Mutating a nanobody against a Psychroflexus HNH endonuclease

The target is an HNH endonuclease from Psychroflexus, possibly a single domain of the full protein. Its site combines a strand and loop near the N-terminus with the end of a helix and the loop that follows, and it carries several acidic side chains.

Target sequence: MTKNQEEEWRTVELEPQFKENQSIEVSNLGDARRIKKTGKTWPVKLGNINGYASVSITLKAGGNRSRYLHKLIAETFLDKRDDQIFVIHKDYDKQNNHVSNLAWANKKEKEKHQFKNPKWLAKSKMVKNSKLSEDDVRKIKRMLNSPNRKYKMRDLAKKFQISEMQLYRIKKGKNWTHVKI

The binder is a 126-residue nanobody that starts as: QVQLQESGGGLVQAGGSLTLSCAVSGLTFSTYAMGWFRQAPGKEREFVAAIGRYGVLKYYTDSVKGRFTISRDNAKNTVFLQMNSLKPEDTAVYYCAAARTGISPRGYDEEAYNYWGQGTQVTVSS

Backbone model:
Amino acid sequence: MTKNQEEEWRTVELEPQFKENQSIEVSNLGDARRIKKTGKTWPVKLGNINGYASVSITLKAGGNRSRYLHKLIAETFLDKRDDQIFVIHKDYDKQNNHVSNLAWANKKEKEKHQFKNPKWLAKSKMVKNSKLSEDDVRKIKRMLNSPNRKYKMRDLAKKFQISEMQLYRIKKGKNWTHVKI
Amino acid sequence: QVQLQESGGGLVQAGGSLTLSCAVSGLTFSTYAMGWFRQAPGKEREFVAAIGRYGVLKYYTDSVKGRFTISRDNAKNTVFLQMNSLKPEDTAVYYCAAARTGISPRGYDEEAYNYWGQGTQVTVSS
């Protein structure tokens, strides 16, 4: 099955704001190329945006705009549900754009996937080795949920020697989500 | 429960015009390329026209260029085929089809189309 993966190229349809004389194809193996009407092809010079491969595309109005390669491939090869507006890399390698490594995701699915990332788990261990322990975070969460007393965010952040933004992220369940009270 | 439902077929005299519609449900229409194929009695189904998901890329078989126009309305999940200057040889069952991905380089590859309508009869009398 996976051993016999023939490369398949498909034409990317560009949005109306882009010049129509640009013919870009993407492959199921994670590549991009430009193609002339004569059939001659040459590789796309990929950019990099936050670790993601990107394709520079010329606007009708002049100038260029980047599109993510993984999104172009997913839009070309993969079905999605209406609520799925994100594309994730299954193996967490932002440069592995093989179609089998891509999936459409909604916000909830994307966040669930992100928390399983080994690099994210290792970073969470580094956070545990910072000024906060899991016991500190548990105490913070108990104080935030206390029915008997309200604490000012500034005072609580100062008490634990963290920023108000860091405290806000704990309160909103963006950080330390594995710590339960 | 992807459904493609063609409509607008019928009997028309040569030189006349007809507009086919294909209503699509059960998929994210704006991400699909759409095509029209036709099959005359005793013949293989043949490509007529295709349109990309943004309506920017359009392809036509040579015999209909200048006479047929493909278009789409993504807000209504509908693809259209405007057929002008109809000829008796245009008589066929016309099928709407959806490709889950982008258009192949030529737009006429039946294997690229994952979902098919039931067809609508177009008959052009001389």
């Amino acid at each position: 099955m996976t051993k016999n993966q023939e490369e398949e190229w498909r034409t990317v349809e560009l949005e109306p704001q882009f010049k129509e004389n640009q013919s870009i194809e993407v492959s199921n193996l994670g590549d991009a190329r430009r193609i002339k009407k004569t059939g001659k092809t040459w590789p796309v010079k990929l950019g990099n945006i936050n670790g993601y491969a990107s394709v520079s595309i010329t606007l009708k109005a002049g100038g260029n705009r980047s599109r993510y390669l993984h999104k172009l491939i997913a839009e070309t090869f993969l079905d999605k549900r209406d609520d799925q507006i994100f594309v994730i890399h299954k193996d967490y390698d932002k440069q592995n754009n093989h179609v089998s490594n891509l999936a459409w995701a909604n916000k909830k699915e994307k966040e669930k996937h992100q928390f399983k990332n080994p690099k994210w788990l290792a970073k969470s261990k580094m956070v545990k080795n910072s000024k906060l322990s899991e016991d500190d975070v548990r105490k913070i969460k108990r104080m935030l949920n206390s029915p008997n007393r309200k604490y000012k965010m500034r005072d609580l952040a100062k008490k634990f020697q963290i920023s108000e933004m860091q405290l806000y992220r704990i309160k909103k369940g963006k950080n330390w989500t594995h710590v339960k009270i | 429960q992807v459904q493609l439902q063609e409509s607008g077929g019928g009997l028309v005299q040569a030189g006349g015009s007809l507009t086919l519609s294909c209503a699509v449900s059960g998929l994210t229409f704006s991400t699909y390329a759409m095509g029209w194929f036709r099959q005359a009695p005793g013949k293989e189904r043949e490509f007529v026209a295709a349109i990309g998901r943004y309506g920017v890329l359009k392809y036509y078989t040579d015999s209909v260029k200048g006479r047929f126009t493909i278009s789409r309305d993504n807000a209504k999940n509908t693809v259209f085929l405007q057929m002008n200057s109809l000829k008796p040889e245009d008589t066929a069952v016309y099928y709407c089809a959806a490709a889950r991905t982008g258009i192949s380089p030529r737009g006429y590859d039946e294997e690229a189309y994952n979902y098919w309508g039931q067809g609508t009869q177009v008959t052009v009398s001389s």

Residues are numbered sequentially along each chain, not by an antibody scheme. All structures and outcomes here are computed predictions that no experiment has verified.

At the start, the binder's CDR2 loop lies against target T11, E13 to P16, and E20. Its CDR3 meets target T76 and F77, and binder R100 forms a salt bridge with target D79. Each design mutates the running best, initially this nanobody, and is compared with it.

We begin with Y32K, R53E and Y54T. Binder Y32, in CDR1, has no steady contact. R53 and Y54, in CDR2, make backbone hydrogen bonds to target E13, and Y54 rests against target E13 to P16. If the binder takes on these mutations, its engagement with the target will likely be greatly impaired. The model cannot place it reliably, so there are no new contacts to read. Losing the ring and bringing a negative charge near E13 are plausible causes. The starting design stays.

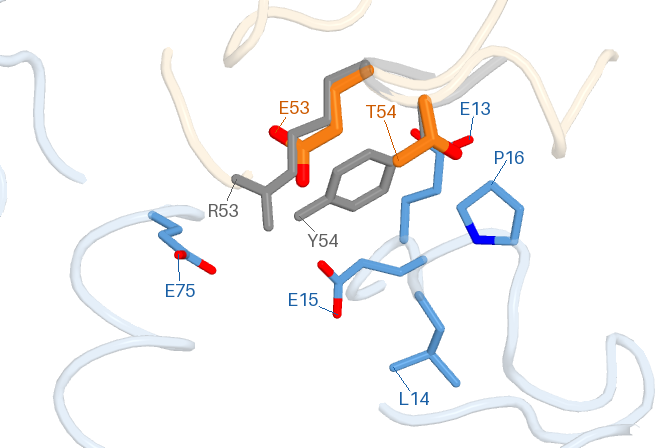
Binder Y54T and R53E near target E13 to P16 and E75, with old side chains gray, new ones orange and target residues blue. Only one of the repeated predictions is pictured each time, with dashes for its possible hydrogen bonds; a bond that most other predictions lack is treated as absent in the text.

Next come T31N in CDR1, and G102N and R106E in CDR3. Binder T31 and R106 have no steady partners, while G102 hydrogen bonds to target T76, backbone to backbone. In terms of binding the target, this trio presumably makes the binder superior to the running best. N31 lies against target K80 and hydrogen bonds to target D82, and N102 hydrogen bonds to target E13. E106 forms a salt bridge with target R10, though it sits near the like charge of target E8. Binder T28 and T101 gain hydrogen bonds to target D82 and D79, respectively, while R100 loses its salt bridge. Asparagine's amide can donate hydrogen bonds to carboxylates, which may suit this surface, but no mutation can be credited alone. All three carry forward in the new running best.

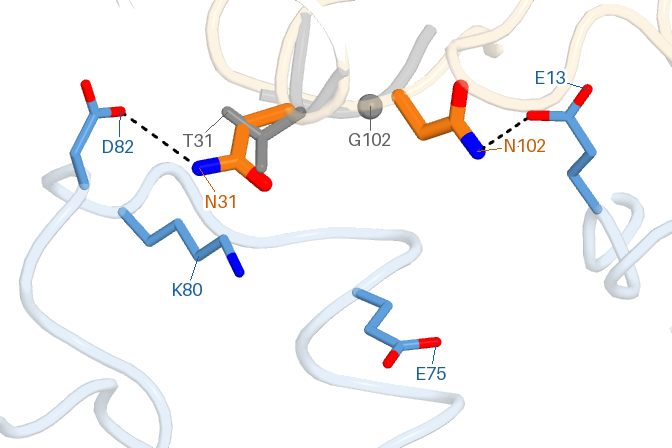
Binder G102N and T31N with target E13, E75, K80 and D82.

Now consider Y54L, I103G and S104E. Binder Y54 covers target E13 to E15. In CDR3, I103 has no steady contact and S104 leans on target R10. The predicted call is that this set sharply reduces binding. No dependable pose emerges. Leucine may be a poor substitute for a flat ring, and glycine may loosen CDR3.

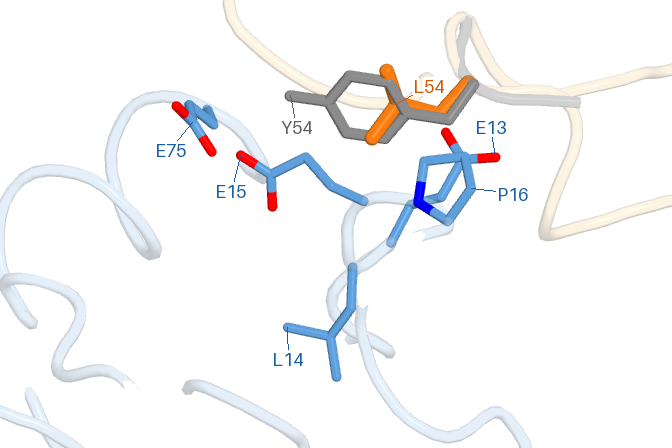
Binder Y54L beside target E13 to P16 and E75.

R53Y, G55D and L57E all fall in CDR2. Each original residue makes a backbone hydrogen bond to target E13, and L57 also nestles against target T11 and E13. With these mutations, modelled binding weakens greatly. The binder's position becomes uncertain. Removing a positive charge and adding two negative ones probably sets the loop against the glutamate it holds.

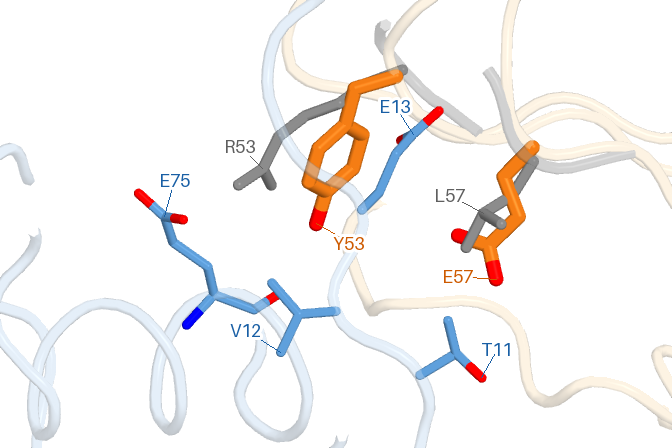
Binder L57E and R53Y near target T11, V12, E13 and E75.

The next design pairs N31S with N102G. Binder N31 touches target K80 and D82, and N102 hydrogen bonds to target E13. As long as this pair is included, the binder is expected to underperform the running best by a wide margin. It finds no convincing pose. Losing both amides may be responsible, though that is an incomplete explanation, since the starting design docks with neither.

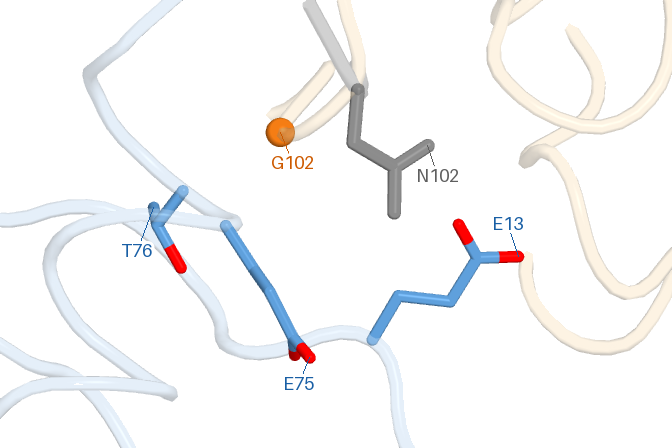
Binder N102G with target E13, E75 and T76.

L57H and N102K change two binder residues that meet target E13, one from CDR2 and one from CDR3. If the binder takes on both, its engagement will likely be severely impaired. The model settles on no clear arrangement. Lysine might seem a natural partner for glutamate, but it may be too long here, or histidine may fit poorly in leucine's place.

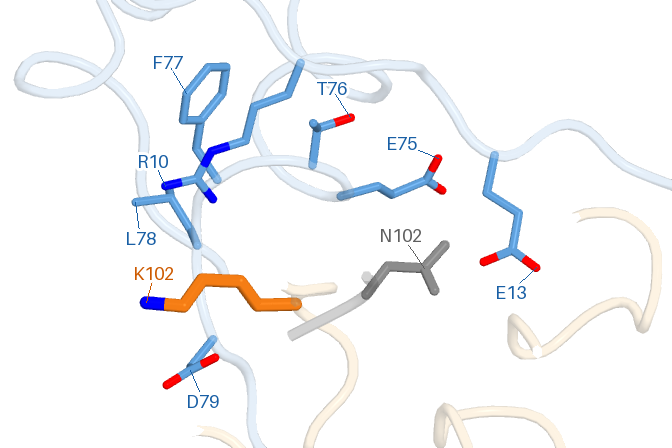
Binder N102K amid target R10, E13 and E75 to D79.

Another design combines L27E, Y54Q and N102S. Binder L27, in CDR1, only grazes target D82, while Y54 lies along target E13 to E15 and N102 bonds to E13. For binding the target, these mutations presumably make the binder far inferior to the running best. Its placement is unresolved. Glutamate could repel D82, glutamine lacks the ring's broad face, and serine may fall short of E13.

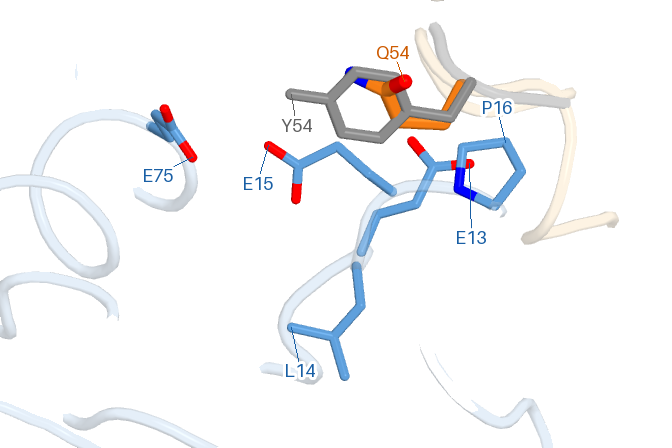
Binder Y54Q beside target E13 to P16 and E75.

We turn to L57Y and T101S. Binder L57 sits against target T11 and E13. T101, in CDR3, fits against target F77 and L78 and hydrogen bonds to target D79. The prediction is that the pair greatly reduces binding. No trustworthy complex results. Serine keeps threonine's hydroxyl but drops a methyl group that may help it fit, while tyrosine may be the wrong shape for position 57.

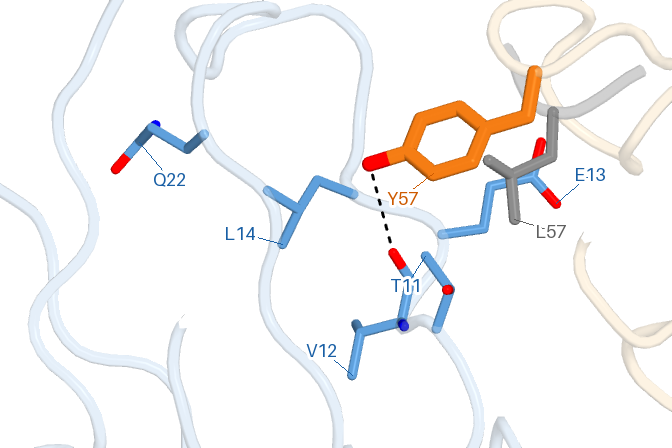
Binder L57Y near target T11 to L14 and Q22.

Y32V and L57D follow. Binder Y32 just brushes target D82, and L57 contacts target T11 and E13. With these two, predicted binding weakens sharply. The model offers no firm pose. Aspartate exchanges a nonpolar surface for a charge that could clash with E13, though the smaller residue at 32 may also matter.

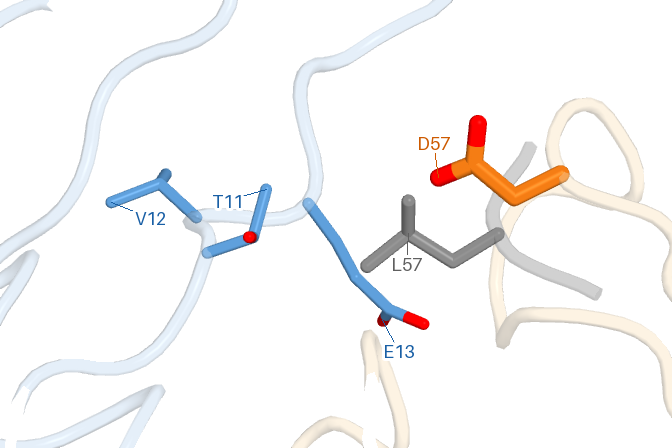
Binder L57D with target T11, V12 and E13.

Next are Y54R, R100K and E106G. Binder Y54 covers target E13 to E15, R100 rests on target D79, and E106 pairs with target R10. As long as these mutations are included, the binder is expected to trail the running best badly. It has no reliable docking position. Glycine cannot keep the salt bridge, and arginine's favorable charge may not make up for the lost ring.

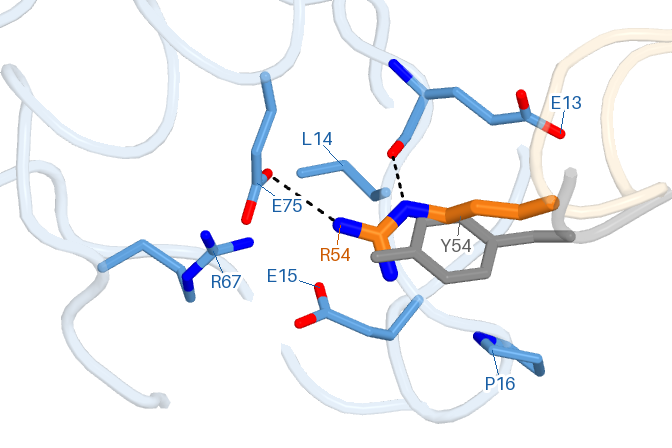
Binder Y54R near target E13 to P16, R67 and E75.

Y54R also appears alongside Y32G and N102G. Binder Y32 lightly touches target D82, while Y54 and N102 both engage target E13. If the binder takes on this set, its engagement will likely be greatly impaired. The pose is again uncertain. The two glycines remove side chains and add flexibility, so the loss cannot be pinned on arginine.

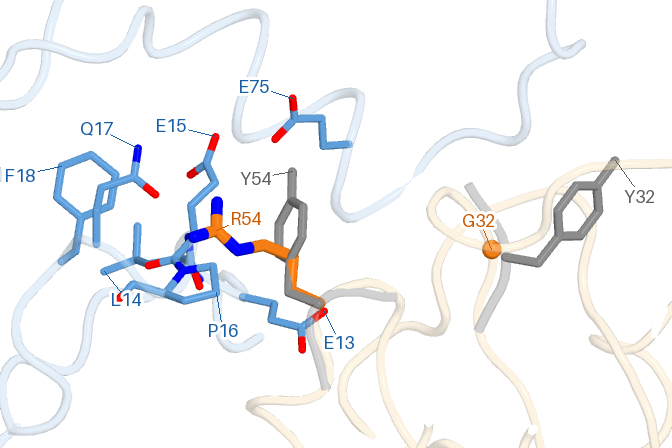
Binder Y54R and Y32G with target E13 to F18 and E75.

N31Q and L57K alter both CDR1 and CDR2. Binder N31 meets target K80 and D82, and L57 meets target T11 and E13. In binding terms, the pair presumably leaves the binder far inferior to the running best. No well-defined complex appears. Glutamine may misplace the amide. Both charges have now fared poorly at 57, hinting that leucine's shape matters, although it never changes alone.

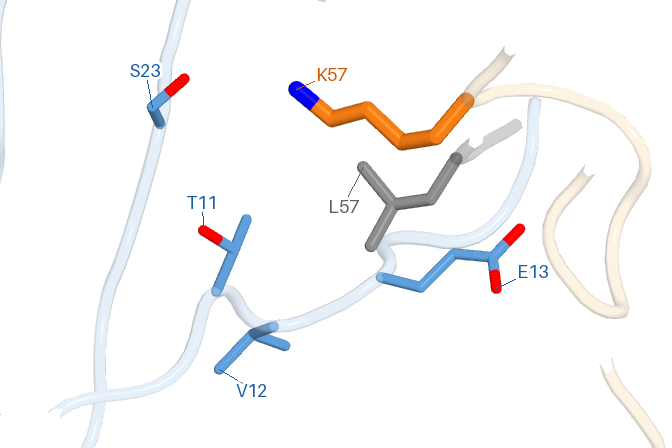
Binder L57K near target T11, V12, E13 and S23.

Now take T28S, N31E and G55A. Binder T28 and N31, in CDR1, hydrogen bond to target D82, and G55 makes a backbone hydrogen bond to target E13. The computed verdict is that they strongly reduce binding. The model cannot seat the binder with any certainty. Glutamate may repel D82, and even alanine's methyl group could disturb the CDR2 turn around E13.

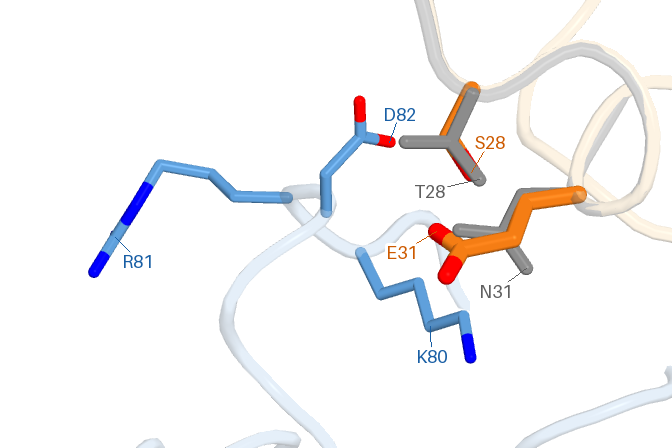
Binder T28S and N31E beside target K80, R81 and D82.

L57H returns with T101W and P105I. Binder L57 touches target T11 and E13, T101 touches target F77 to D79, and P105, in CDR3, rests against target R10. With these mutations, modelled binding weakens drastically. No credible pose remains. Tryptophan may overfill threonine's space, and removing proline may relax the loop's shape.

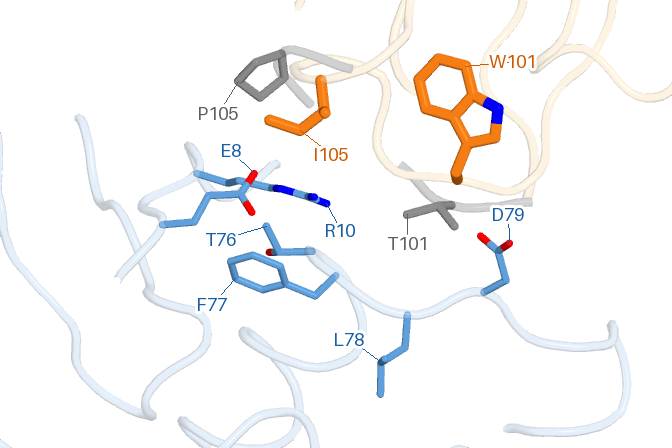
Binder T101W and P105I near target E8, R10 and T76 to D79.

N31D, Y54V and T101I span all three CDRs. Binder N31 bonds to target D82, Y54 lies on target E13 to E15, and T101 bonds to target D79. As long as they are included, the binder is predicted to fall far short of the running best. Its placement stays in doubt. Aspartate and isoleucine give up side-chain hydrogen bond donors facing acids, and valine offers less surface than tyrosine, so each could contribute.

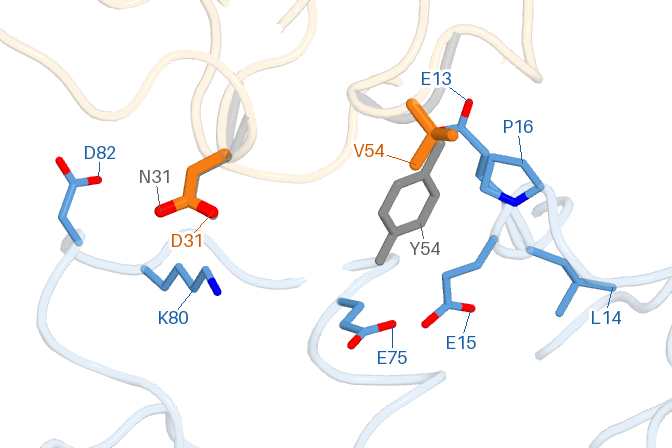
Binder Y54V and N31D with target E13 to P16, E75, K80 and D82.

Consider N31R and N114R. Binder N31 contacts target K80 and D82, while N114, in CDR3, only skims target D79. If the binder takes on both, its engagement will likely be greatly enhanced. R31 stretches along target K80 and I85 and hydrogen bonds to the backbone of target D82 and Q84. R114 forms a salt bridge with target D79, and binder R100 regains its own. Binder L27 and Y32 settle against target D82 and K80, respectively, though L57 loses target T11 and T101 loses its bond to D79. Arginine's reach and hydrogen bond donors probably suit this acidic loop, but the two mutations' shares cannot be separated. Both are kept.

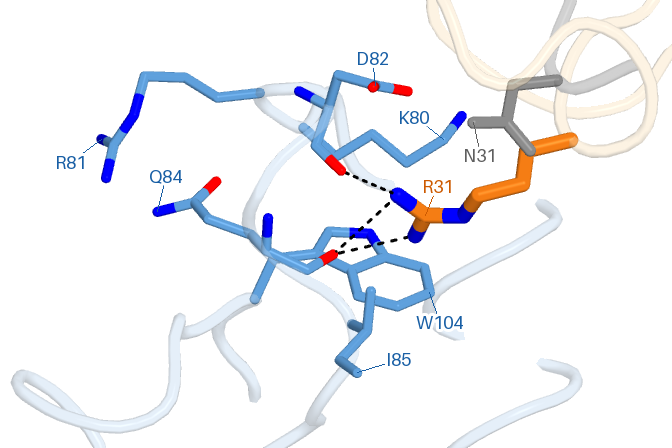
Binder N31R with target K80, R81, D82, Q84, I85 and W104.

This design is the overall best. It carries T31R, G102N, R106E and N114R relative to the start, has a confidently modelled interface, and is predicted to bind far better.

Final sequence: QVQLQESGGGLVQAGGSLTLSCAVSGLTFSRYAMGWFRQAPGKEREFVAAIGRYGVLKYYTDSVKGRFTISRDNAKNTVFLQMNSLKPEDTAVYYCAAARTNISPEGYDEEAYRYWGQGTQVTVSS

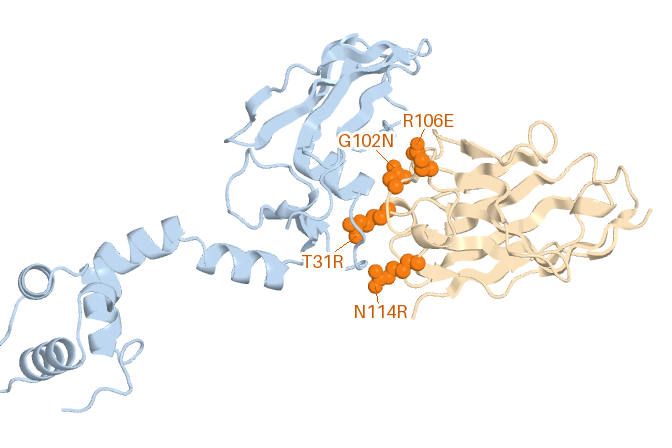
The final complex, with the target pale blue, the binder pale orange and side chains that differ from the start as orange spheres.

The predictions favor a binder that holds target E13, D79 and D82 together. Around E13, they favor backbone hydrogen bonds from binder residues 53 to 57, with an aromatic ring at 54, glycine at 55, leucine at 57, and R53 pairing with target E75. In CDR3, a compact threonine at 101 fits target T76 to L78, and asparagine at 102 links target E13 and E75. Arginines at 100 and 114 suit target D79. Around target K80 to I85, the favored residues are a long, hydrogen-bond-donating arginine at 31 and the hydroxyl-bearing T28 and Y32. Binder E106 is retained, but its salt bridge is not among the final contacts, so its value is uncertain.

The predictions disfavor acidic residues in CDR1 or CDR2, where they face the target's acids, and replacements for binder Y54, L57, T101 or N102. Positive charge is no general remedy, since designs with it at 32, 54, 57 or 102 all fare poorly. Because every design changes several residues, these preferences are inferred from combinations and remain unconfirmed for any single position.